Biochemist: The target is a DNA-binding GntR family transcriptional regulator from Micrococcales: MVSNDEVRPAGLTVDLTARVGDQVFRALRTAIVNGELPEGYRLRIRDLADELGTSVMPVREAIRRLEEIGLAEAVPYRGAVVKQLTGEELLNIYGVRRLLEVEAARAGVPHVDGATLEAAESEFTALELAITEQRAVDYLDRDEALLTLLYGASGNPVLVETITALWLRCRNYKIVGATQELTAGHPENLSLYQRQLLDAVASGDADAAGEVTAASIDAAIERIRTAFAG

The starting nanobody, numbered sequentially like the target, is: EVQLVESGGGVVQPGGSLRLSCAASGSIIRFGVLAWYRQAPGKQRELVALIGVLGTTTSADSVKGRFTISRVNAKDTVYLQMNSLRPEDTALYYCYMSESKEPGEPDYWGQGTLVTVSS

Predicted starting complex, target first:
Amino acid sequence: MVSNDEVRPAGLTVDLTARVGDQVFRALRTAIVNGELPEGYRLRIRDLADELGTSVMPVREAIRRLEEIGLAEAVPYRGAVVKQLTGEELLNIYGVRRLLEVEAARAGVPHVDGATLEAAESEFTALELAITEQRAVDYLDRDEALLTLLYGASGNPVLVETITALWLRCRNYKIVGATQELTAGHPENLSLYQRQLLDAVASGDADAAGEVTAASIDAAIERIRTAFAG
Amino acid sequence: EVQLVESGGGVVQPGGSLRLSCAASGSIIRFGVLAWYRQAPGKQRELVALIGVLGTTTSADSVKGRFTISRVNAKDTVYLQMNSLRPEDTALYYCYMSESKEPGEPDYWGQGTLVTVSS
Repeated sequence: MVSNDEVRPAGLTVDLTARVGDQVFRALRTAIVNGELPEGYRLRIRDLADELGTSVMPVREAIRRLEEIGLAEAVPYRGAVVKQLTGEELLNIYGVRRLLEVEAARAGVPHVDGATLEAAESEFTALELAITEQRAVDYLDRDEALLTLLYGASGNPVLVETITALWLRCRNYKIVGATQELTAGHPENLSLYQRQLLDAVASGDADAAGEVTAASIDAAIERIRTAFAG
Repeated sequence: EVQLVESGGGVVQPGGSLRLSCAASGSIIRFGVLAWYRQAPGKQRELVALIGVLGTTTSADSVKGRFTISRVNAKDTVYLQMNSLRPEDTALYYCYMSESKEPGEPDYWGQGTLVTVSS
């Protein structure tokens, strides 16, 4: 009986293992973005490995990476859980978001061309549909896509990358808030700032774009203060 | 290099059923968000159903209770079971996959499979 003695390059084996670990990390991050892993959700390594069809080691590594970027935390006697933000932590994140997003909005305005504005208007149309159909995660996806188009015109990928990392850290809070607003019956207010921002950009008014962005984040900060005040 | 190929479309009477399949190649679907979209003539493409990485599903209100999305990761395949079909379900149905929701990361679309509901 002739055995199979095919030799495999060592680099190929290492690459496949690294790709599974990266894929698991990205999958868990996406699950957070989709609301499948809400705040406080217990990240049981074996359960996740079974669900994702992989071994436990890439899952353990992915969870460690989530901890490094502030999406998971170790809790005594419970292991790793999806990070649950305090009111203070949320206010700190939103404060930094305000600084960065106002600058990204202002800096983007002079460089938003017609194609970019048209793409942003298309995202706004999809955002309004998500409101009508009460799809909170889709609403947030459309909002972030619209803003990424506009902030991307700043030409500073480090700025955009930093902003999106902060969005990820507060994503679970945003999902809960959007779900509550959609079910509470105040749909006309959910797209107000996006409309105002698009109008400011279309008129080439960088100061107005910055002011709208500041106003939007300030309103969110006030909601956080109210929700966590007694 | 990622390709999504839909199948299972056809002509069916009102009240009938169809099961759409989408086979993926060049990628492992178990790490992605999968969805079905549809586009009727003269209308915008709309979400029909979505299944998340960990199996959480979302459906459009117009198909809730009638359509079920599912995934079989071992086969790299996503399904849409469509029951109680109505003439307004007539559309070109597209398979969709996203491996990441990072800005600038690609989304993948199939070419579509036609579903016609008529008497």

Structural biologist: Every structure and every effect on binding here is computed rather than measured.

Biochemist: What do the nanobody edits Arg30→Met in CDR1 and Glu102→Arg in CDR3 do?

Structural biologist: Predicted affinity is essentially unchanged, so the starting design remains the current lead. Met30 gives up a hydrogen bond to the backbone of target Leu52, and position 102 trades its salt bridge with target Arg29 for a like-charge pairing. New contacts elsewhere may compensate.

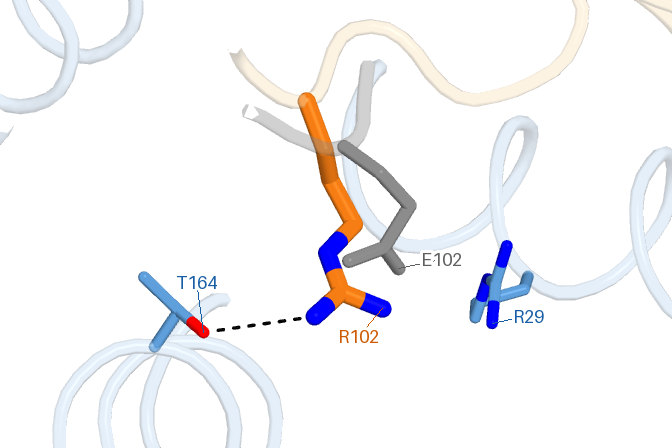
Glu102→Arg is shown near target Arg29 and Thr164, with the old side chain gray, the new one orange and target residues blue. These views use one predicted model apiece and draw its polar contacts as dashes; some don't hold up in repeat predictions, and the text doesn't count them.

Biochemist: What about Leu54→Lys in CDR2 with Ser100→Val in CDR3?

Structural biologist: The pair is strongly disfavored by the calculation, and no reliable binding pose emerges. Ser100 only grazed the target, whereas Leu54 lay against target Ala31, Leu37 and Leu48. Burying a charge among those nonpolar residues is the likelier problem.

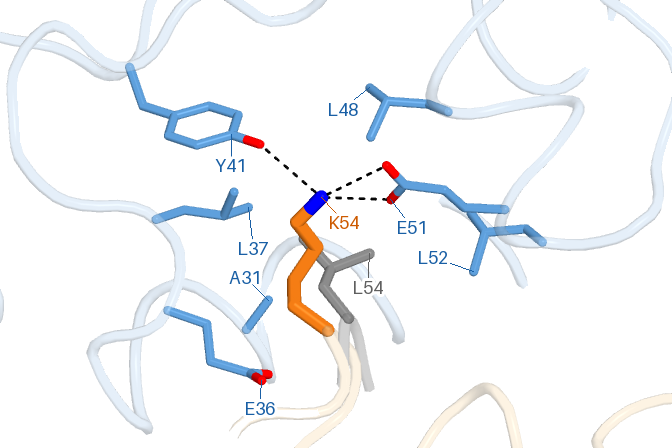
Leu54→Lys is shown with target Ala31, Leu37 and Leu48.

Biochemist: And Leu54→Phe with Ser100→Asn?

Structural biologist: Predicted affinity is higher, and this becomes the current lead. Phe54 keeps leucine's contacts and also reaches target Leu28 and Leu52, plausibly filling the hydrophobic pocket more completely. Asn100 settles against target Arg26, so either edit could contribute.

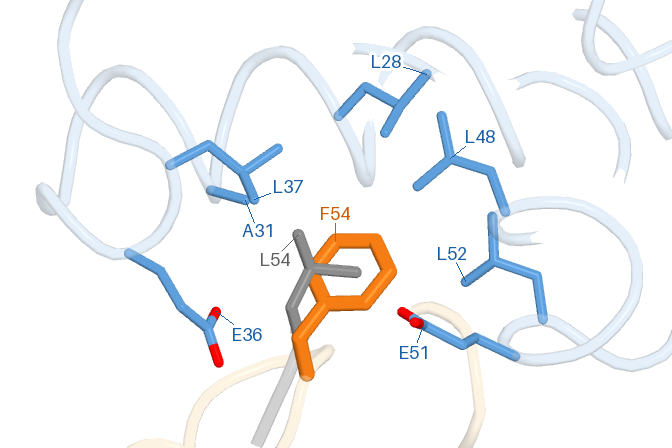
Leu54→Phe is shown among target Leu28, Leu37, Leu48 and Leu52.

Biochemist: How do Gly52→Arg and Val53→Ala in CDR2 fare with Asn100→Ser?

Structural biologist: They are computed to be very unfavorable, and the nanobody cannot be placed with confidence. Gly52 sat near target Glu36, where arginine may not fit, while alanine offers target Ala27 less surface than valine did.

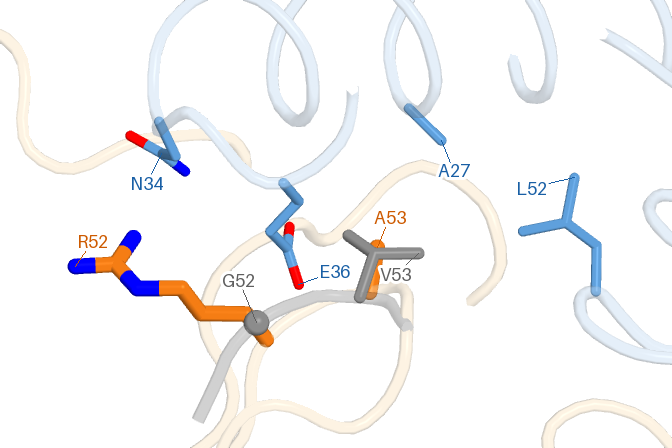
Val53→Ala and Gly52→Arg appear with target Ala27, Asn34 and Glu36.

Biochemist: What happens with Phe54→Tyr and Gly55→Phe?

Structural biologist: Predicted affinity is far lower, with no dependable pose. Both original residues hydrogen-bonded to target Glu36 through their backbones. A hydroxyl in the nonpolar pocket, or a ring replacing glycine, might disrupt that arrangement.

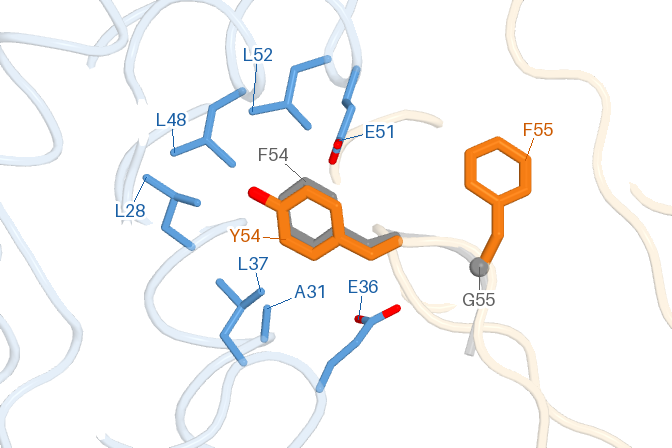
Phe54→Tyr and Gly55→Phe are laid onto the earlier pose, beside target Glu36, Leu37 and Leu48.

Biochemist: What about Arg30→Leu with Glu102→Tyr?

Structural biologist: The calculation disfavors this trial. Leu30 lets go of target Leu52 and Gly53, while Tyr102 exchanges the salt bridge for packing against target Arg29, Thr164 and Leu168. The pose shifts, and binder Thr56 loses its hydrogen bonds to target Glu36. The new contacts apparently fail to repay those losses.

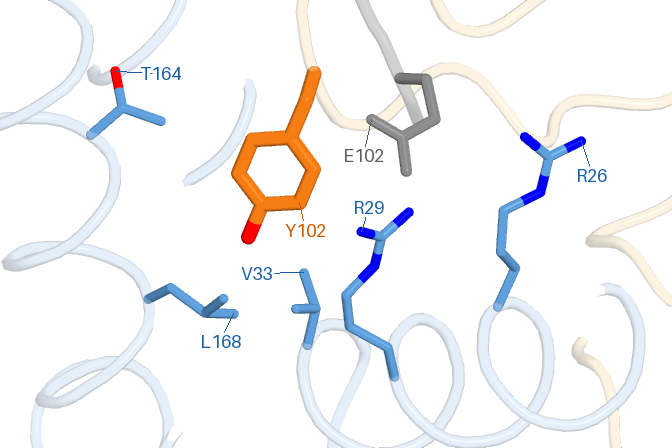
Glu102→Tyr is shown with target Arg29, Thr164 and Leu168.

Biochemist: And Gly55→Ala with Asn100→Pro?

Structural biologist: Predicted affinity is lower. Ala55 keeps the backbone bond to target Glu36, and Pro100 adds one to target Arg26, but binder Glu102 loses its salt bridge with target Arg29. Both edits restrict the backbone, which may strain the loops.

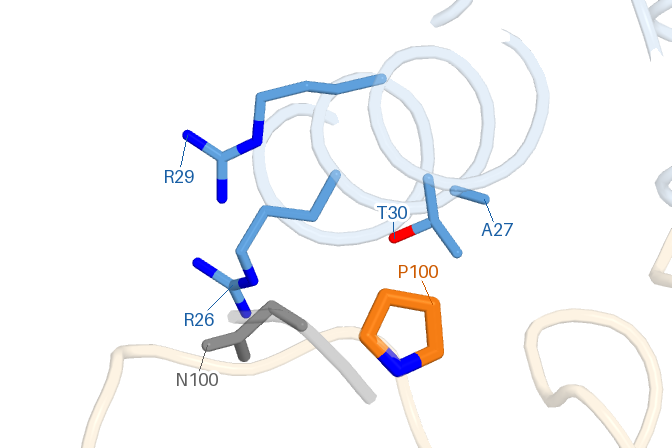
Asn100→Pro appears beside target Arg26, Ala27 and Arg29.

Biochemist: What do Val53→Gln and Gly55→Leu do?

Structural biologist: They are computed to be highly unfavorable, leaving no trustworthy pose. Glutamine brings a polar group to where valine met target Ala27, and leucine may distort the backbone that bonds to target Glu36.

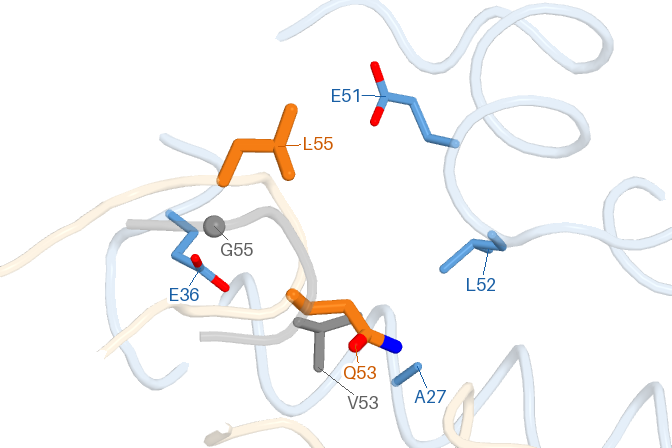
Val53→Gln and Gly55→Leu are shown near target Ala27 and Glu36.

Biochemist: How about Val53→Ile and Thr58→Tyr in CDR2, plus Glu99→Tyr in CDR3?

Structural biologist: The calculation favors the combination, which becomes the current lead. Ile53 extends its packing from target Ala27 to Thr30. Tyr58 lies against target Arg135, where threonine made no lasting contact, and Tyr99 hydrogen-bonds to target Gln23. All three gain contacts, so none can take sole credit.

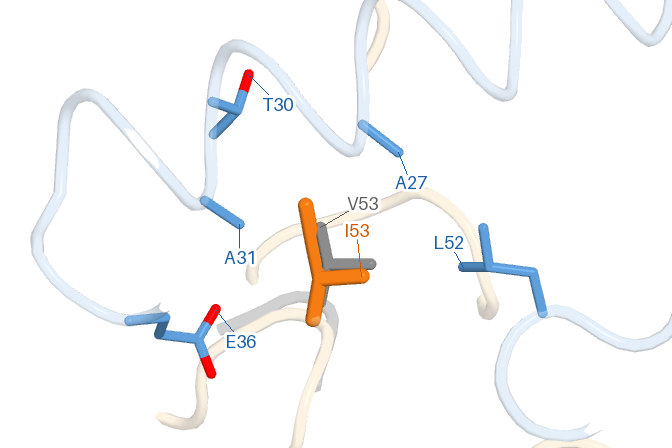
Val53→Ile is shown with target Ala27, Thr30 and Glu36.

Biochemist: What follows from Ile53→Phe with Lys101→Arg in CDR3?

Structural biologist: Predicted affinity is much lower. Phe53 adds contact with target Ala31, and Arg101 forms a salt bridge with target Asp141, though close to the target's positive Arg171. Meanwhile, binder Phe31 loses target Ala27 and Leu52, and binder Tyr99 loses its hydrogen bond. The new ring may displace its neighbors.

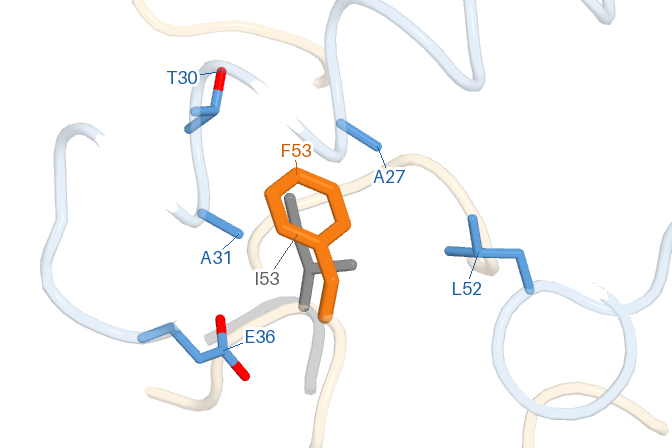
Ile53→Phe appears against target Ala27, Thr30 and Ala31.

Biochemist: And Gly32→Ser in CDR1 with Glu102→Leu?

Structural biologist: This is computed to be favorable and becomes the current lead. Leu102 gives up salt bridges with target Arg26 and Arg29 but rests against the latter, whose long side chain offers nonpolar surface. Binder Asn100 gains a hydrogen bond to that same arginine. Ser32 has no consistent target contact, although it could shape its loop.

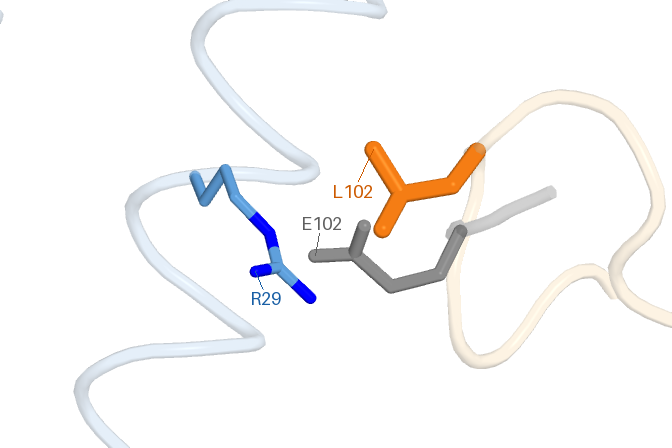
Glu102→Leu is shown beside target Arg29, with the old binder laid onto the new pose.

Biochemist: What about Phe54→Trp with Tyr58→Glu?

Structural biologist: The pair is heavily disfavored by the calculation. Trp54 stays at the pocket but loses target Ala31 and Leu37, suggesting that the larger ring fits poorly. Glu58 still touches target Arg135, without forming the salt bridge their charges might suggest.

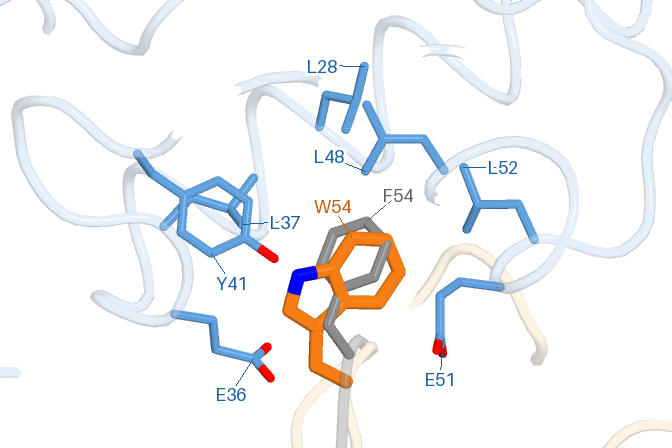
Phe54→Trp is shown among target Leu28, Leu37, Leu48 and Leu52.

Biochemist: How does Leu50→Phe in CDR2 fare with Tyr99→Thr?

Structural biologist: Predicted affinity is lower. Both positions only skim the target in the current lead, so their own contacts explain little. The effect may be indirect, since binder Val33, Ile53 and Asn100 lose contacts with target Asn34, Ala31 and Arg29, respectively.

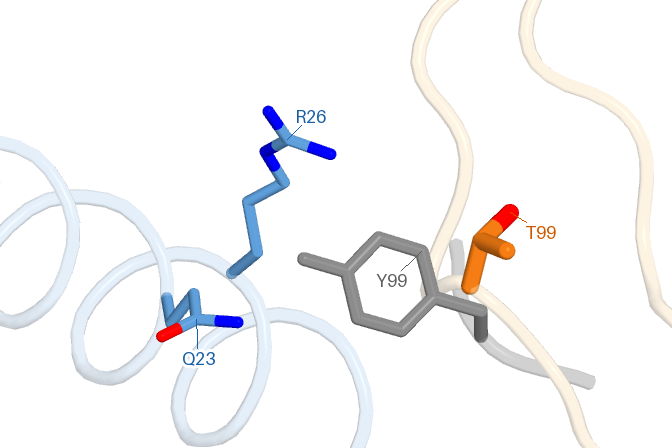
Tyr99→Thr appears near target Gln23 and Arg26.

Biochemist: What happens with Phe54→Leu, Tyr58→Ser and Leu102→Phe?

Structural biologist: Together they are computed to be unfavorable. Leu54 no longer reaches target Leu28, Ala31 or Leu52, and Ser58 falls short of target Arg135. Phe102 adds contact with target Thr164, apparently too little to offset the lost packing.

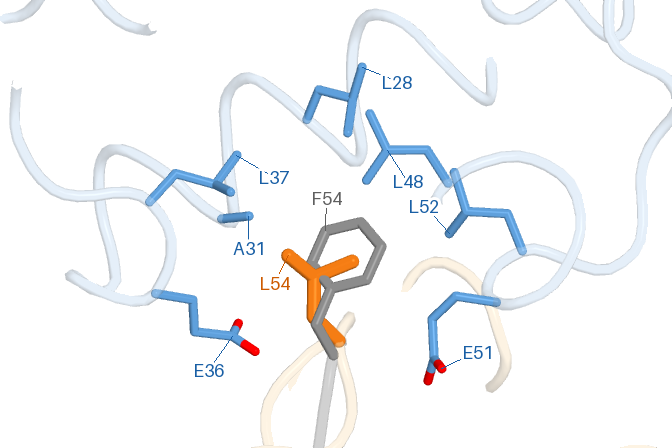
Phe54→Leu is shown with target Leu28, Ala31 and Leu52.

Biochemist: And Tyr58→Trp with Ser98→Gln in CDR3?

Structural biologist: Predicted affinity is about the same, so the current lead stays. Trp58 lies against target Arg135 as tyrosine did, suggesting that either ring can serve. Gln98, like serine, only brushes the target.

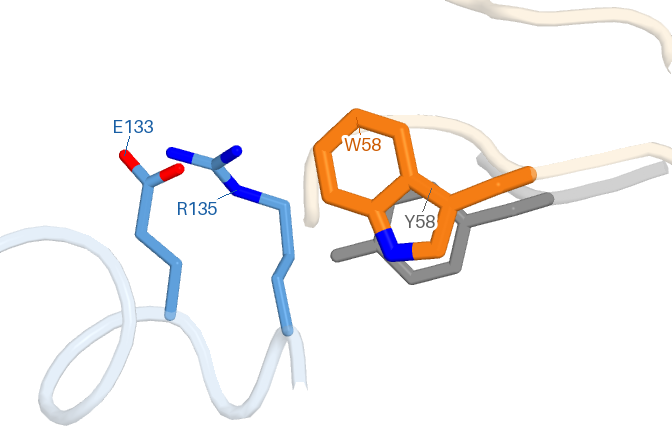
Tyr58→Trp appears beside target Glu133 and Arg135.

Biochemist: Which design is best overall?

Structural biologist: The current lead, with far higher predicted affinity than the start and a confidently modelled interface. It carries Gly32→Ser, Val53→Ile, Leu54→Phe, Thr58→Tyr, Glu99→Tyr, Ser100→Asn and Glu102→Leu.

Its sequence is: EVQLVESGGGVVQPGGSLRLSCAASGSIIRFSVLAWYRQAPGKQRELVALIGIFGTTYSADSVKGRFTISRVNAKDTVYLQMNSLRPEDTALYYCYMSYNKLPGEPDYWGQGTLVTVSS

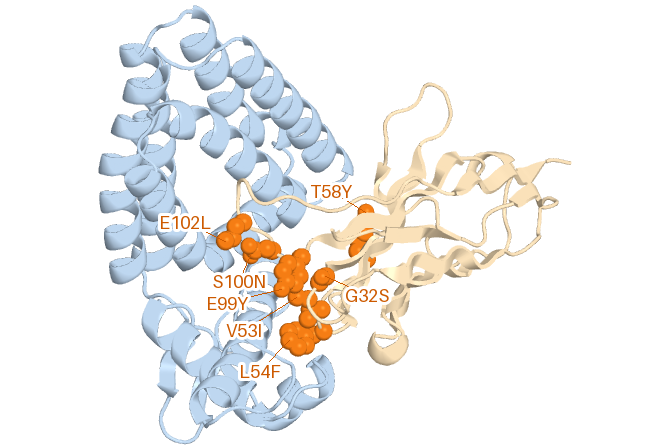
The final complex shows the target in pale blue and the binder in pale orange, with side chains that differ from the start as orange spheres.

Biochemist: So what does this target want from a binder?

Structural biologist: The edits came in groups, so individual preferences are inferences. The predictions favor phenylalanine at binder position 54, in the pocket lined by target Leu28, Leu37, Leu48 and Leu52, and a branched nonpolar residue at 53, with both backbones hydrogen-bonding to target Glu36. They also favor an aromatic ring at 58 against target Arg135, and binder Asn100 and Leu102 around target Arg29. The binder's unchanged Phe31, Lys101 and Pro103 add packing, and Lys101 pairs with target Asp141.

They disfavor designs with a charged, polar or oversized side chain at binder position 54, a small, polar or aromatic one at 53, or replacements for the glycines at 52 and 55.